# A nanobody interface with ribosomal protein uS15

The target is the bacterial small ribosomal subunit protein uS15.

Target sequence: MLTKEQKDEISKEFGKNEGDTGSTEVQIALLSARITYLTEHLQQQPKDFSSRRGLLKLVGQRRNFLNYLKSRNLSSYDTIIQRLAIRRQVSG

Starting nanobody, numbered sequentially along the chain: EVQLVESGGGLVQAGESLRLSCAASGSISIVAIMGWYRQPPGKQREGVAAINFLGKTKYAESVKGRFAISKANAKNTVYLQMNSLRPEDTAVYYCKVVRDIDVYWGQGTQVTVSS

This is the structural model for those sequences.
Amino acid sequence: MLTKEQKDEISKEFGKNEGDTGSTEVQIALLSARITYLTEHLQQQPKDFSSRRGLLKLVGQRRNFLNYLKSRNLSSYDTIIQRLAIRRQVSG
Amino acid sequence: EVQLVESGGGLVQAGESLRLSCAASGSISIVAIMGWYRQPPGKQREGVAAINFLGKTKYAESVKGRFAISKANAKNTVYLQMNSLRPEDTAVYYCKVVRDIDVYWGQGTQVTVSS
Repeated sequence: MLTKEQKDEISKEFGKNEGDTGSTEVQIALLSARITYLTEHLQQQPKDFSSRRGLLKLVGQRRNFLNYLKSRNLSSYDTIIQRLAIRRQVSG
Repeated sequence: EVQLVESGGGLVQAGESLRLSCAASGSISIVAIMGWYRQPPGKQREGVAAINFLGKTKYAESVKGRFAISKANAKNTVYLQMNSLRPEDTAVYYCKVVRDIDVYWGQGTQVTVSS
């Protein structure tokens, strides 16, 4: 879904250091890009139920990373949800 | 949340050019996908052009080489330069933004190309 070039550019944009490909922030950004592409795909192919399930899985995975980041670095959490336009979660 | 305002449509002669603009208000994700669609009279809405966060573009075959999509990130604005217009390009042109799980559409701008 994402090309290597796209993943590399996201890692550069959201990584803490040059070469940072695995930090929580990079993972959240990669998931957000995949969510966006799947959302566009489903607009064109609304009956692709496999992709719909995949989208829900990615949203859940991103929530887990976001919860972790919020507990470890609130400043970074606030910044990344703003940059990626992610709606704030209300714990329930 | 996000409002999209298209401008630049109008009535032109075949062979002329128009430039459409779409200004987005609100918070736009750095990984958002932006694009242009059109609905010709009596037909279904069809994709025209899209641009991703890396500036990579995609075009419908019918407009390739004649239309160019671009964006101004600092202004949250996407453009469609339409050259060598033909009567079959006559349509309402819509801006679209895919932001996370949300899809936003503009109200559309009419482009009419007379022969």

All structures and binding effects here are model predictions, and experiments might show otherwise.

## CDR3 and the start of CDR1

The first trial swaps the binder's F to G at position 53 and D to K at position 100. F53, in CDR2, rests on the target's I10, while D100, in CDR3, forms a salt bridge with its R62. The prediction flags a large affinity loss against the baseline, here the starting design. No reliable pose emerges. Glycine gives up a hydrophobic contact and lysine brings positive charge toward an arginine, so either could be responsible.

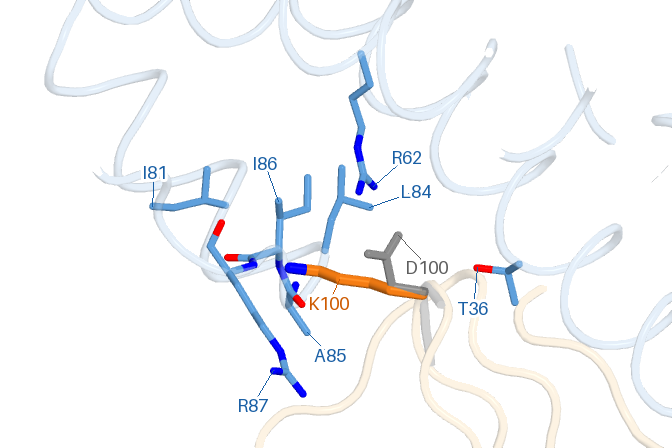
D to K at position 100, laid onto the baseline pose near the target's R62, with the old side chain gray, the new one orange and target residues blue. Only one of the repeated predictions is pictured each time, with dashes for its possible hydrogen bonds; only those that persist from model to model count as bonds in the text.

Trial 2 swaps S to T at position 29 and V to I at position 103. S29 hydrogen-bonds to the backbone of the target's L84, and V103 lies against its Q43. The pair seems to hurt predicted binding. Both larger side chains reach more target residues, but position 29 loses its hydrogen bond, and the binder's I30 loses a backbone bond to the target's R83. The extra bulk may displace CDR1.

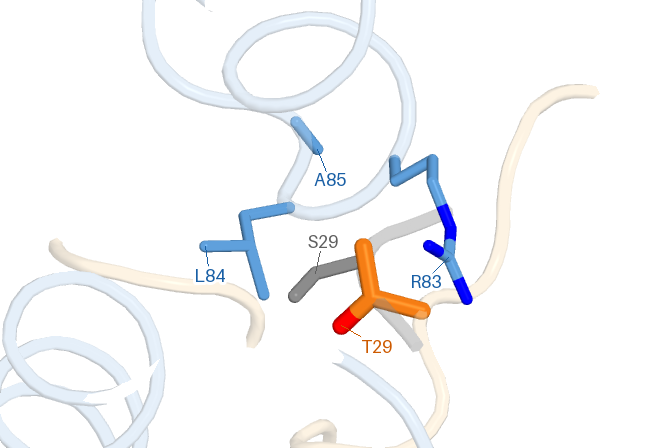
S to T at position 29, beside the target's R83, L84 and A85.

Trial 3 swaps I to R at position 33 and D to F at position 100. I33 lies on the target's T36 and E40, and D100 pairs with its R62. Carrying both, the binder is expected to attach much less firmly. Its placement becomes uncertain. Arginine could in principle pair with the target's E40, but crowding or the loss of the aspartate may outweigh that.

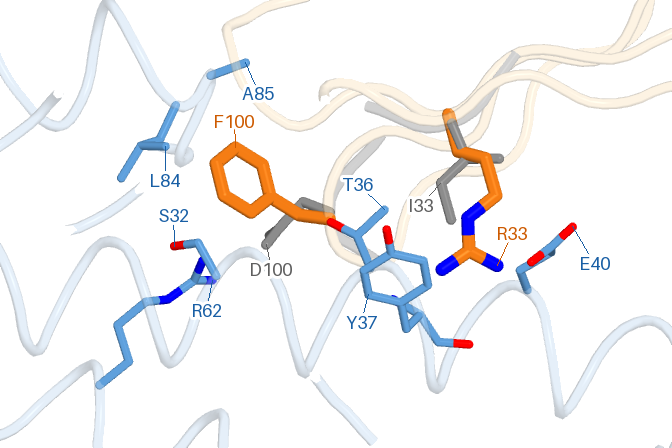
I to R at position 33 and D to F at position 100, laid onto the baseline pose near the target's T36, E40 and R62.

Trial 4 swaps S to G at position 29 and I to V at position 30. S29 bonds to the target's L84, while I30 contacts its E13, F14 and R83. This design is predicted to outperform the baseline and replaces it. G29 only grazes the target, and V30 gives up the target's E13 but keeps the backbone bond to R83. Contacts do not explain the gain, though smaller residues may let the loop settle more easily.

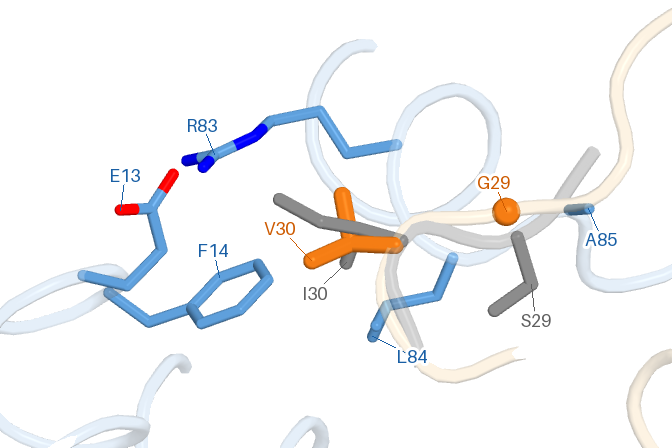
S to G at position 29 and I to V at position 30, near the target's F14, R83 and L84.

Trial 5 swaps L to M at position 54 and D to W at position 100. L54 touches the target's Q6 and E9, and D100 holds the salt bridge to its R62. The model flags a large drop in affinity. M54 keeps the same partners, while W100 lies against the target's I35 and R62 and bonds to its A85 backbone. These additions probably cannot replace the charge pair.

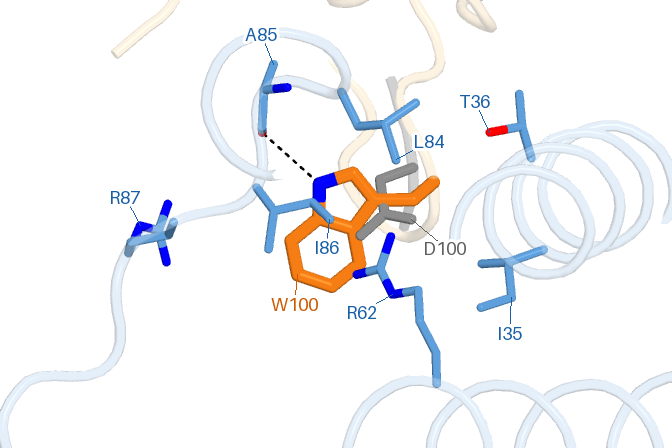
D to W at position 100, among the target's I35, R62 and A85.

## CDR1 and CDR2 against the target's helices

Trial 6 swaps S to T at position 27 and V to D at position 31. S27 skims the target's Q82 and A85, whereas V31 sits against its S32, A33 and L84. Predicted binding appears to suffer badly. No dependable pose is found, plausibly because a carboxylate is costly to bury on such a nonpolar patch.

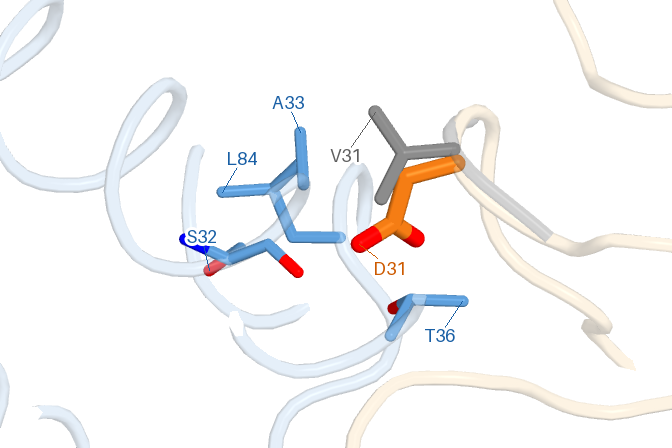
V to D at position 31, laid onto the baseline pose near the target's S32, A33 and L84.

Trial 7 swaps I to L at position 28, F to W at position 53 and I to P at position 101. F53 contacts the target's I10, and both isoleucines make only glancing contact. With these swaps, the binder should attach far more weakly, according to the model. The pose is unresolved. Tryptophan may be too large, or proline may distort CDR3 next to D100.

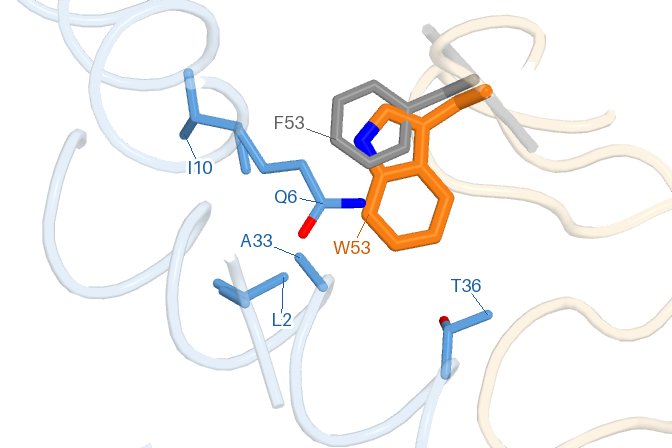
F to W at position 53, near the target's Q6, I10 and A33.

Trial 8 swaps V to F at position 31 and N to D at position 52. V31 covers the target's S32, A33 and L84, and N52 brushes its Q6 and Y37. The variant outperforms the baseline in the prediction, and both swaps carry forward. F31 keeps the valine's partners and also reaches the target's I10, F14 and A29, apparently filling a hydrophobic pocket. D52 hydrogen-bonds to the target's Y37, against which the binder's F53 now rests. The binder's own Y37, in the framework, gains a bond to the target's Q44. Either swap could supply the benefit.

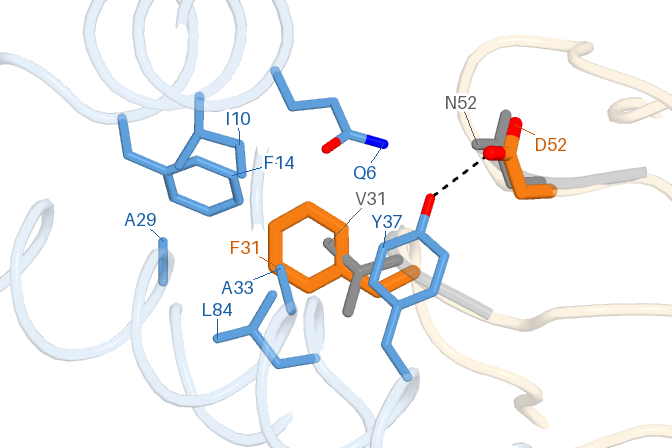
V to F at position 31 and N to D at position 52, with the target's I10, F14, Y37 and L84.

Trial 9 swaps V to I at position 30 and I to T at position 101. V30 bonds backbone to backbone with the target's R83, and I101 lightly touches its I35, T39 and V59. The prediction signals little change in affinity, so the baseline stays. I30 adds contact with the target's F14 and L84 and keeps the bond, while T101 remains marginal. Neither side chain seems decisive.

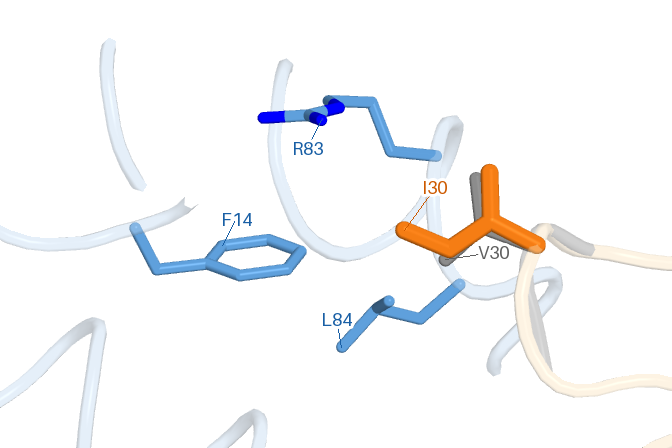
V to I at position 30, beside the target's F14, R83 and L84.

Trial 10 swaps I to R at position 28, F to Y at position 31 and I to V at position 33. I28 grazes the target's A85, F31 occupies the pocket, and I33 spans the target's T36, Y37 and E40. The set looks very harmful to modelled binding. Y31 keeps the pocket contacts but may bury an unsatisfied hydroxyl. V33 no longer reaches the target's E40, and the binder's E1 loses a salt bridge to the target's R87, so the cause may be shared.

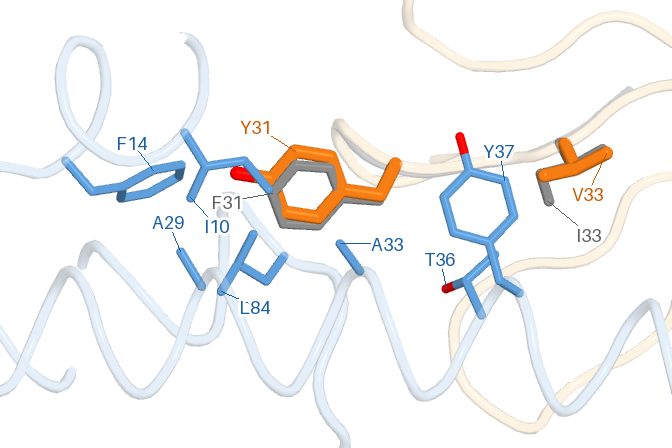
F to Y at position 31 and I to V at position 33, with the target's I10, F14, T36 and Y37.

Trial 11 swaps F to I at position 31, V to P at position 98 and V to I at position 103. F31 fills the pocket, V98 lies across the target's T36, T39 and E40, and V103 meets its Q43. So altered, the binder is expected to hold much less firmly. I31 loses the target's S32 and P98 retains only its E40, although I103 adds T39. Poorer filling and a constrained CDR3 backbone are both plausible causes.

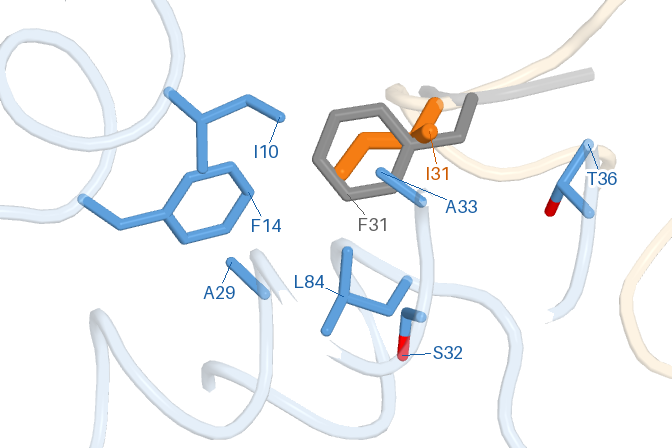
F to I at position 31, among the target's I10, F14, A33 and L84.

## Around the target's T36, Y37 and E40

Trial 12 swaps S to P at position 27, I to F at position 33 and D to L at position 100. S27 is peripheral, I33 covers the target's T36, Y37 and E40, and D100 pairs with its R62. The set is predicted to underperform the baseline. F33 loses the target's T36, and the binder's D52 bonds to the target's Q6 instead of Y37. L100 contacts the target's S32, R62 and I86, but nonpolar contact again seems a poor substitute for the salt bridge.

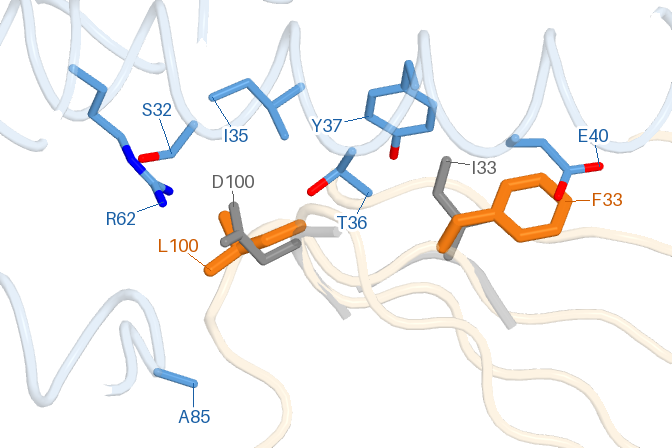
I to F at position 33 and D to L at position 100, near the target's Y37, E40 and R62.

Trial 13 swaps V to R at position 30 and V to T at position 98. V30 has its backbone bond to the target's R83, and V98 rests on the target's T36, T39 and E40. The model flags essentially unchanged affinity, and neither swap is kept. R30 adds a salt bridge to the target's E13, while T98 loses T36 but hydrogen-bonds to E40. The new polar contacts may only repay the cost of shedding water and the contacts lost.

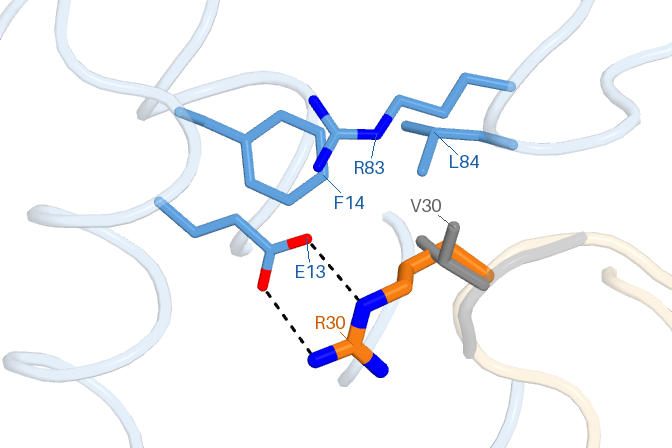
V to R at position 30, near the target's E13, F14 and R83.

Trial 14 swaps A to P at position 32, L to F at position 54 and G to D at position 55. Of the old residues only L54 makes steady contact, with the target's Q6. The combination seems to help predicted binding and becomes the baseline. F54 spreads over the target's Q6, E9 and I10, while the binder's F53 leaves I10 and gains T36. The F31 backbone now bonds to the target's T36, and the binder's K96 to its Q43. P32 hardly meets the target and D55 has no lasting contact, so any benefit from them is probably indirect, perhaps through loop shape.

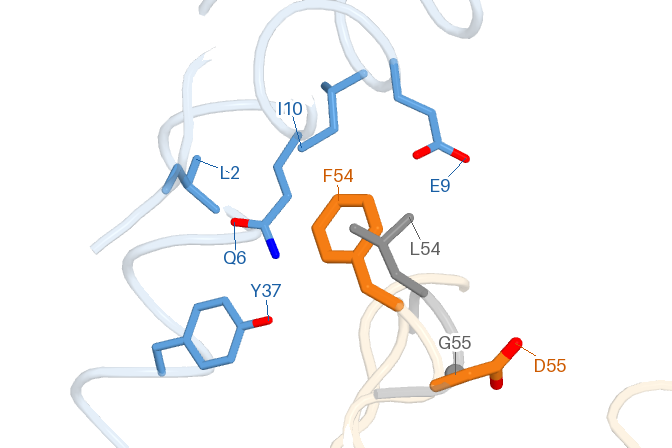
L to F at position 54 and G to D at position 55, near the target's Q6, E9 and I10.

Trial 15 swaps I to S at position 28 and I to F at position 33. I28 skims the target's A85, and I33 lies on its T36, Y37 and E40. Carrying this pair, the binder is predicted to attach far less firmly. It finds no convincing pose. The ring may fit poorly against the helix, though I28 could also be supporting CDR1.

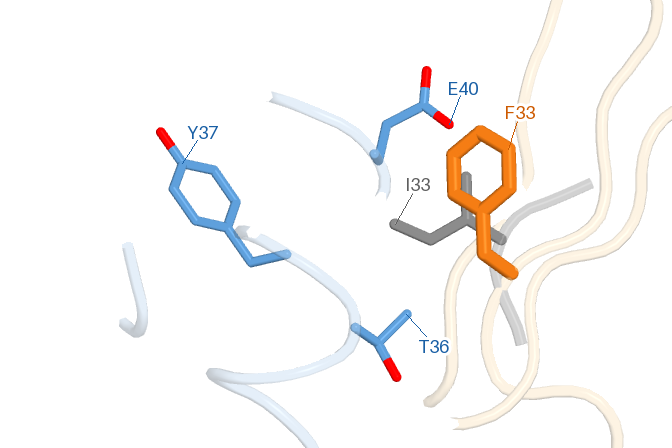
I to F at position 33, facing the target's T36, Y37 and E40.

## The CDR2 tip and the CDR3 flank

Trial 16 swaps F to I at position 31, F to Y at position 53 and F to G at position 54. These rings cover, respectively, the pocket, the target's A33, T36 and Y37, and its Q6, E9 and I10. The computed result falls far short of the baseline. I31 retreats to the target's S32, A33 and L84, Y53 rests only on its I10, and G54 scarcely reaches E9. The combined loss of packing probably explains the decline.

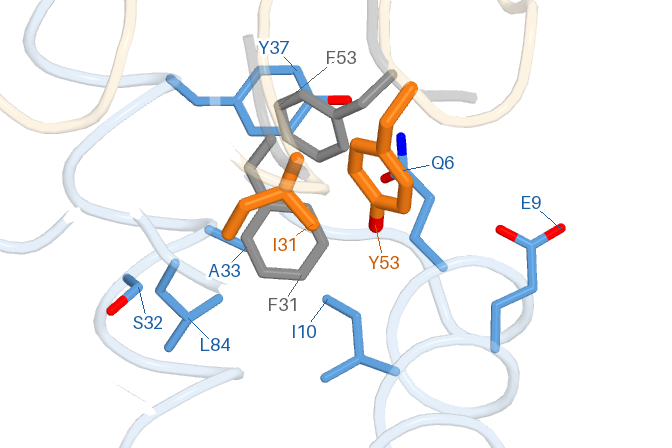
F to I at position 31 and F to Y at position 53, near the target's I10, A33, Y37 and L84.

Trial 17 swaps G to L at position 29, F to L at position 54 and R to N at position 99. G29 brushes the target's R83 to A85, F54 covers its Q6, E9 and I10, and R99 lies on its A85, near the like-charged R87. The prediction flags a steep affinity loss. L29 makes no steady contact, L54 loses the target's I10, and N99 leaves its A85, so removing the like charge brings no evident rescue. As in trial 2, a larger residue at 29 accompanies loss of the backbone bond from position 30 to the target's R83, suggesting a displaced loop.

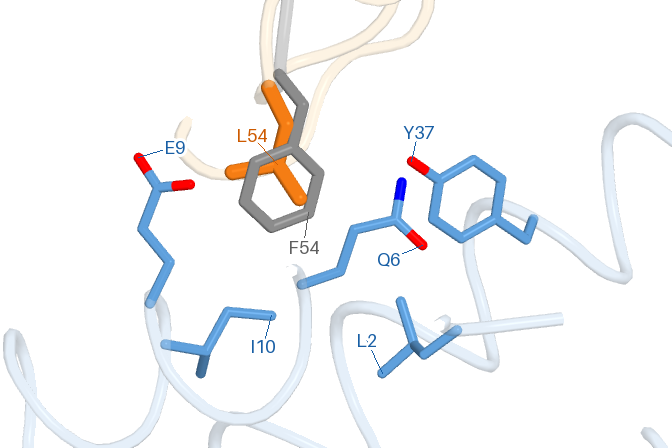
F to L at position 54, beside the target's Q6, E9 and I10.

Trial 18 swaps F to L at position 54 and D to T at position 102. F54 spans the target's Q6, E9 and I10, and D102 forms a salt bridge with its R87. The pair appears to weaken modelled binding. L54 keeps only the target's Q6, and T102 just grazes its T39. Reduced packing and the missing charge pair may both contribute.

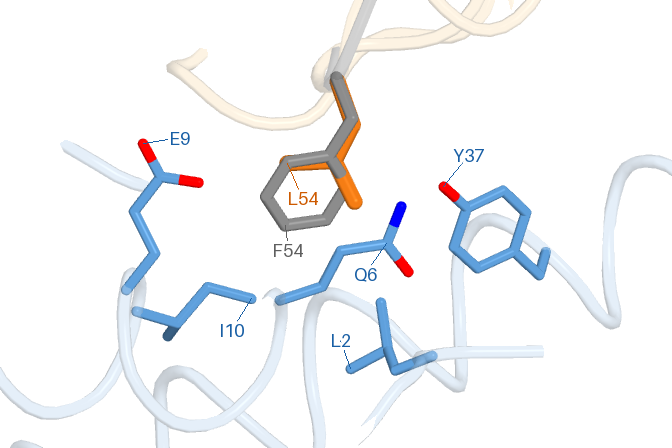
F to L at position 54, with the target's L2, Q6, E9 and I10.

Trial 19 swaps S to L at position 27, V to Y at position 98 and R to W at position 99. S27 lightly touches the target's Q82 and A85, V98 covers its T36, T39 and E40, and R99 rests on its A85. With all three, the binder is expected to attach much less firmly. L27 makes fuller contact and W99 keeps the target's A85, but Y98 holds only E40, which loses its salt bridge to the binder's K96. A large ring at 98 probably disrupts a close fit.

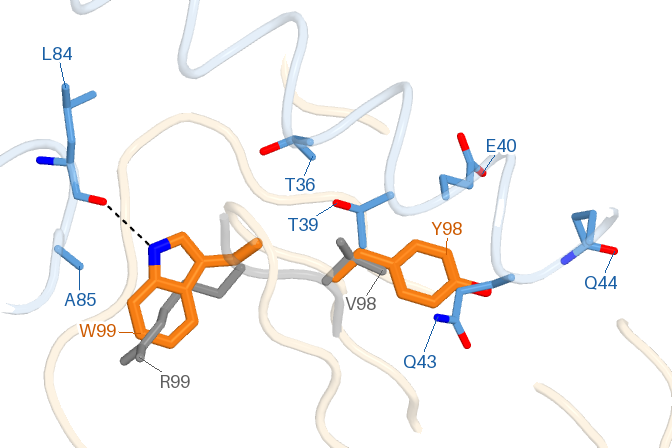
V to Y at position 98 and R to W at position 99, near the target's T39, E40 and A85.

## The interface as a whole

The best design comes from trial 14 and retains the swaps of trials 4 and 8. It has a confidently modelled interface and is predicted to bind far better than the starting nanobody.

Final sequence: EVQLVESGGGLVQAGESLRLSCAASGSIGVFPIMGWYRQPPGKQREGVAAIDFFDKTKYAESVKGRFAISKANAKNTVYLQMNSLRPEDTAVYYCKVVRDIDVYWGQGTQVTVSS

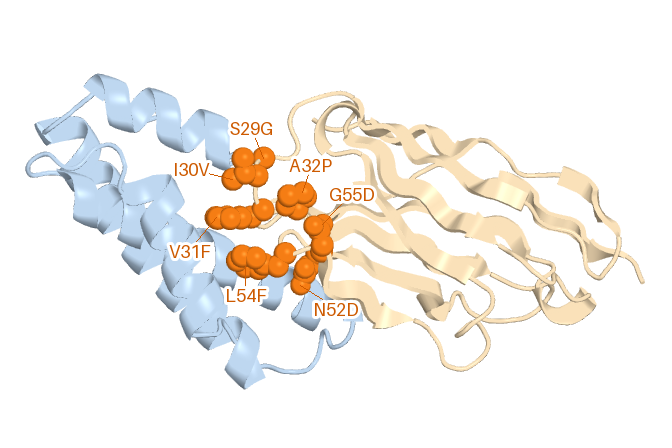
The final complex, with the target pale blue, the binder pale orange and side chains that differ from the start as orange spheres.

Because swaps always come in groups, preferences at single positions are inferences. The predictions favor phenylalanine at binder position 31, in the pocket formed by the target's I10, F14, A29, S32, A33 and L84. They also favor phenylalanines at 53 and 54 against the neighboring helices, with aspartate at 52 bonding to the target's Y37. Medium or small branched side chains, isoleucine at 33 and valine or threonine at 98, suit the surface around the target's T36 to E40.

Complementary charges complete the interface: the binder's D100, D102 and K96 pair with the target's R62, R87 and E40, respectively. Position 30 tolerates valine, isoleucine or arginine, each keeping the backbone bond to the target's R83, and glycine is favored at 29.

The predictions argue against replacing D100, putting a polar group or a smaller side chain in place of F31, shrinking F54, or adding bulk at 29, 33 or 98. Extra contacts alone are a poor guide, especially when they cost a salt bridge or a backbone hydrogen bond.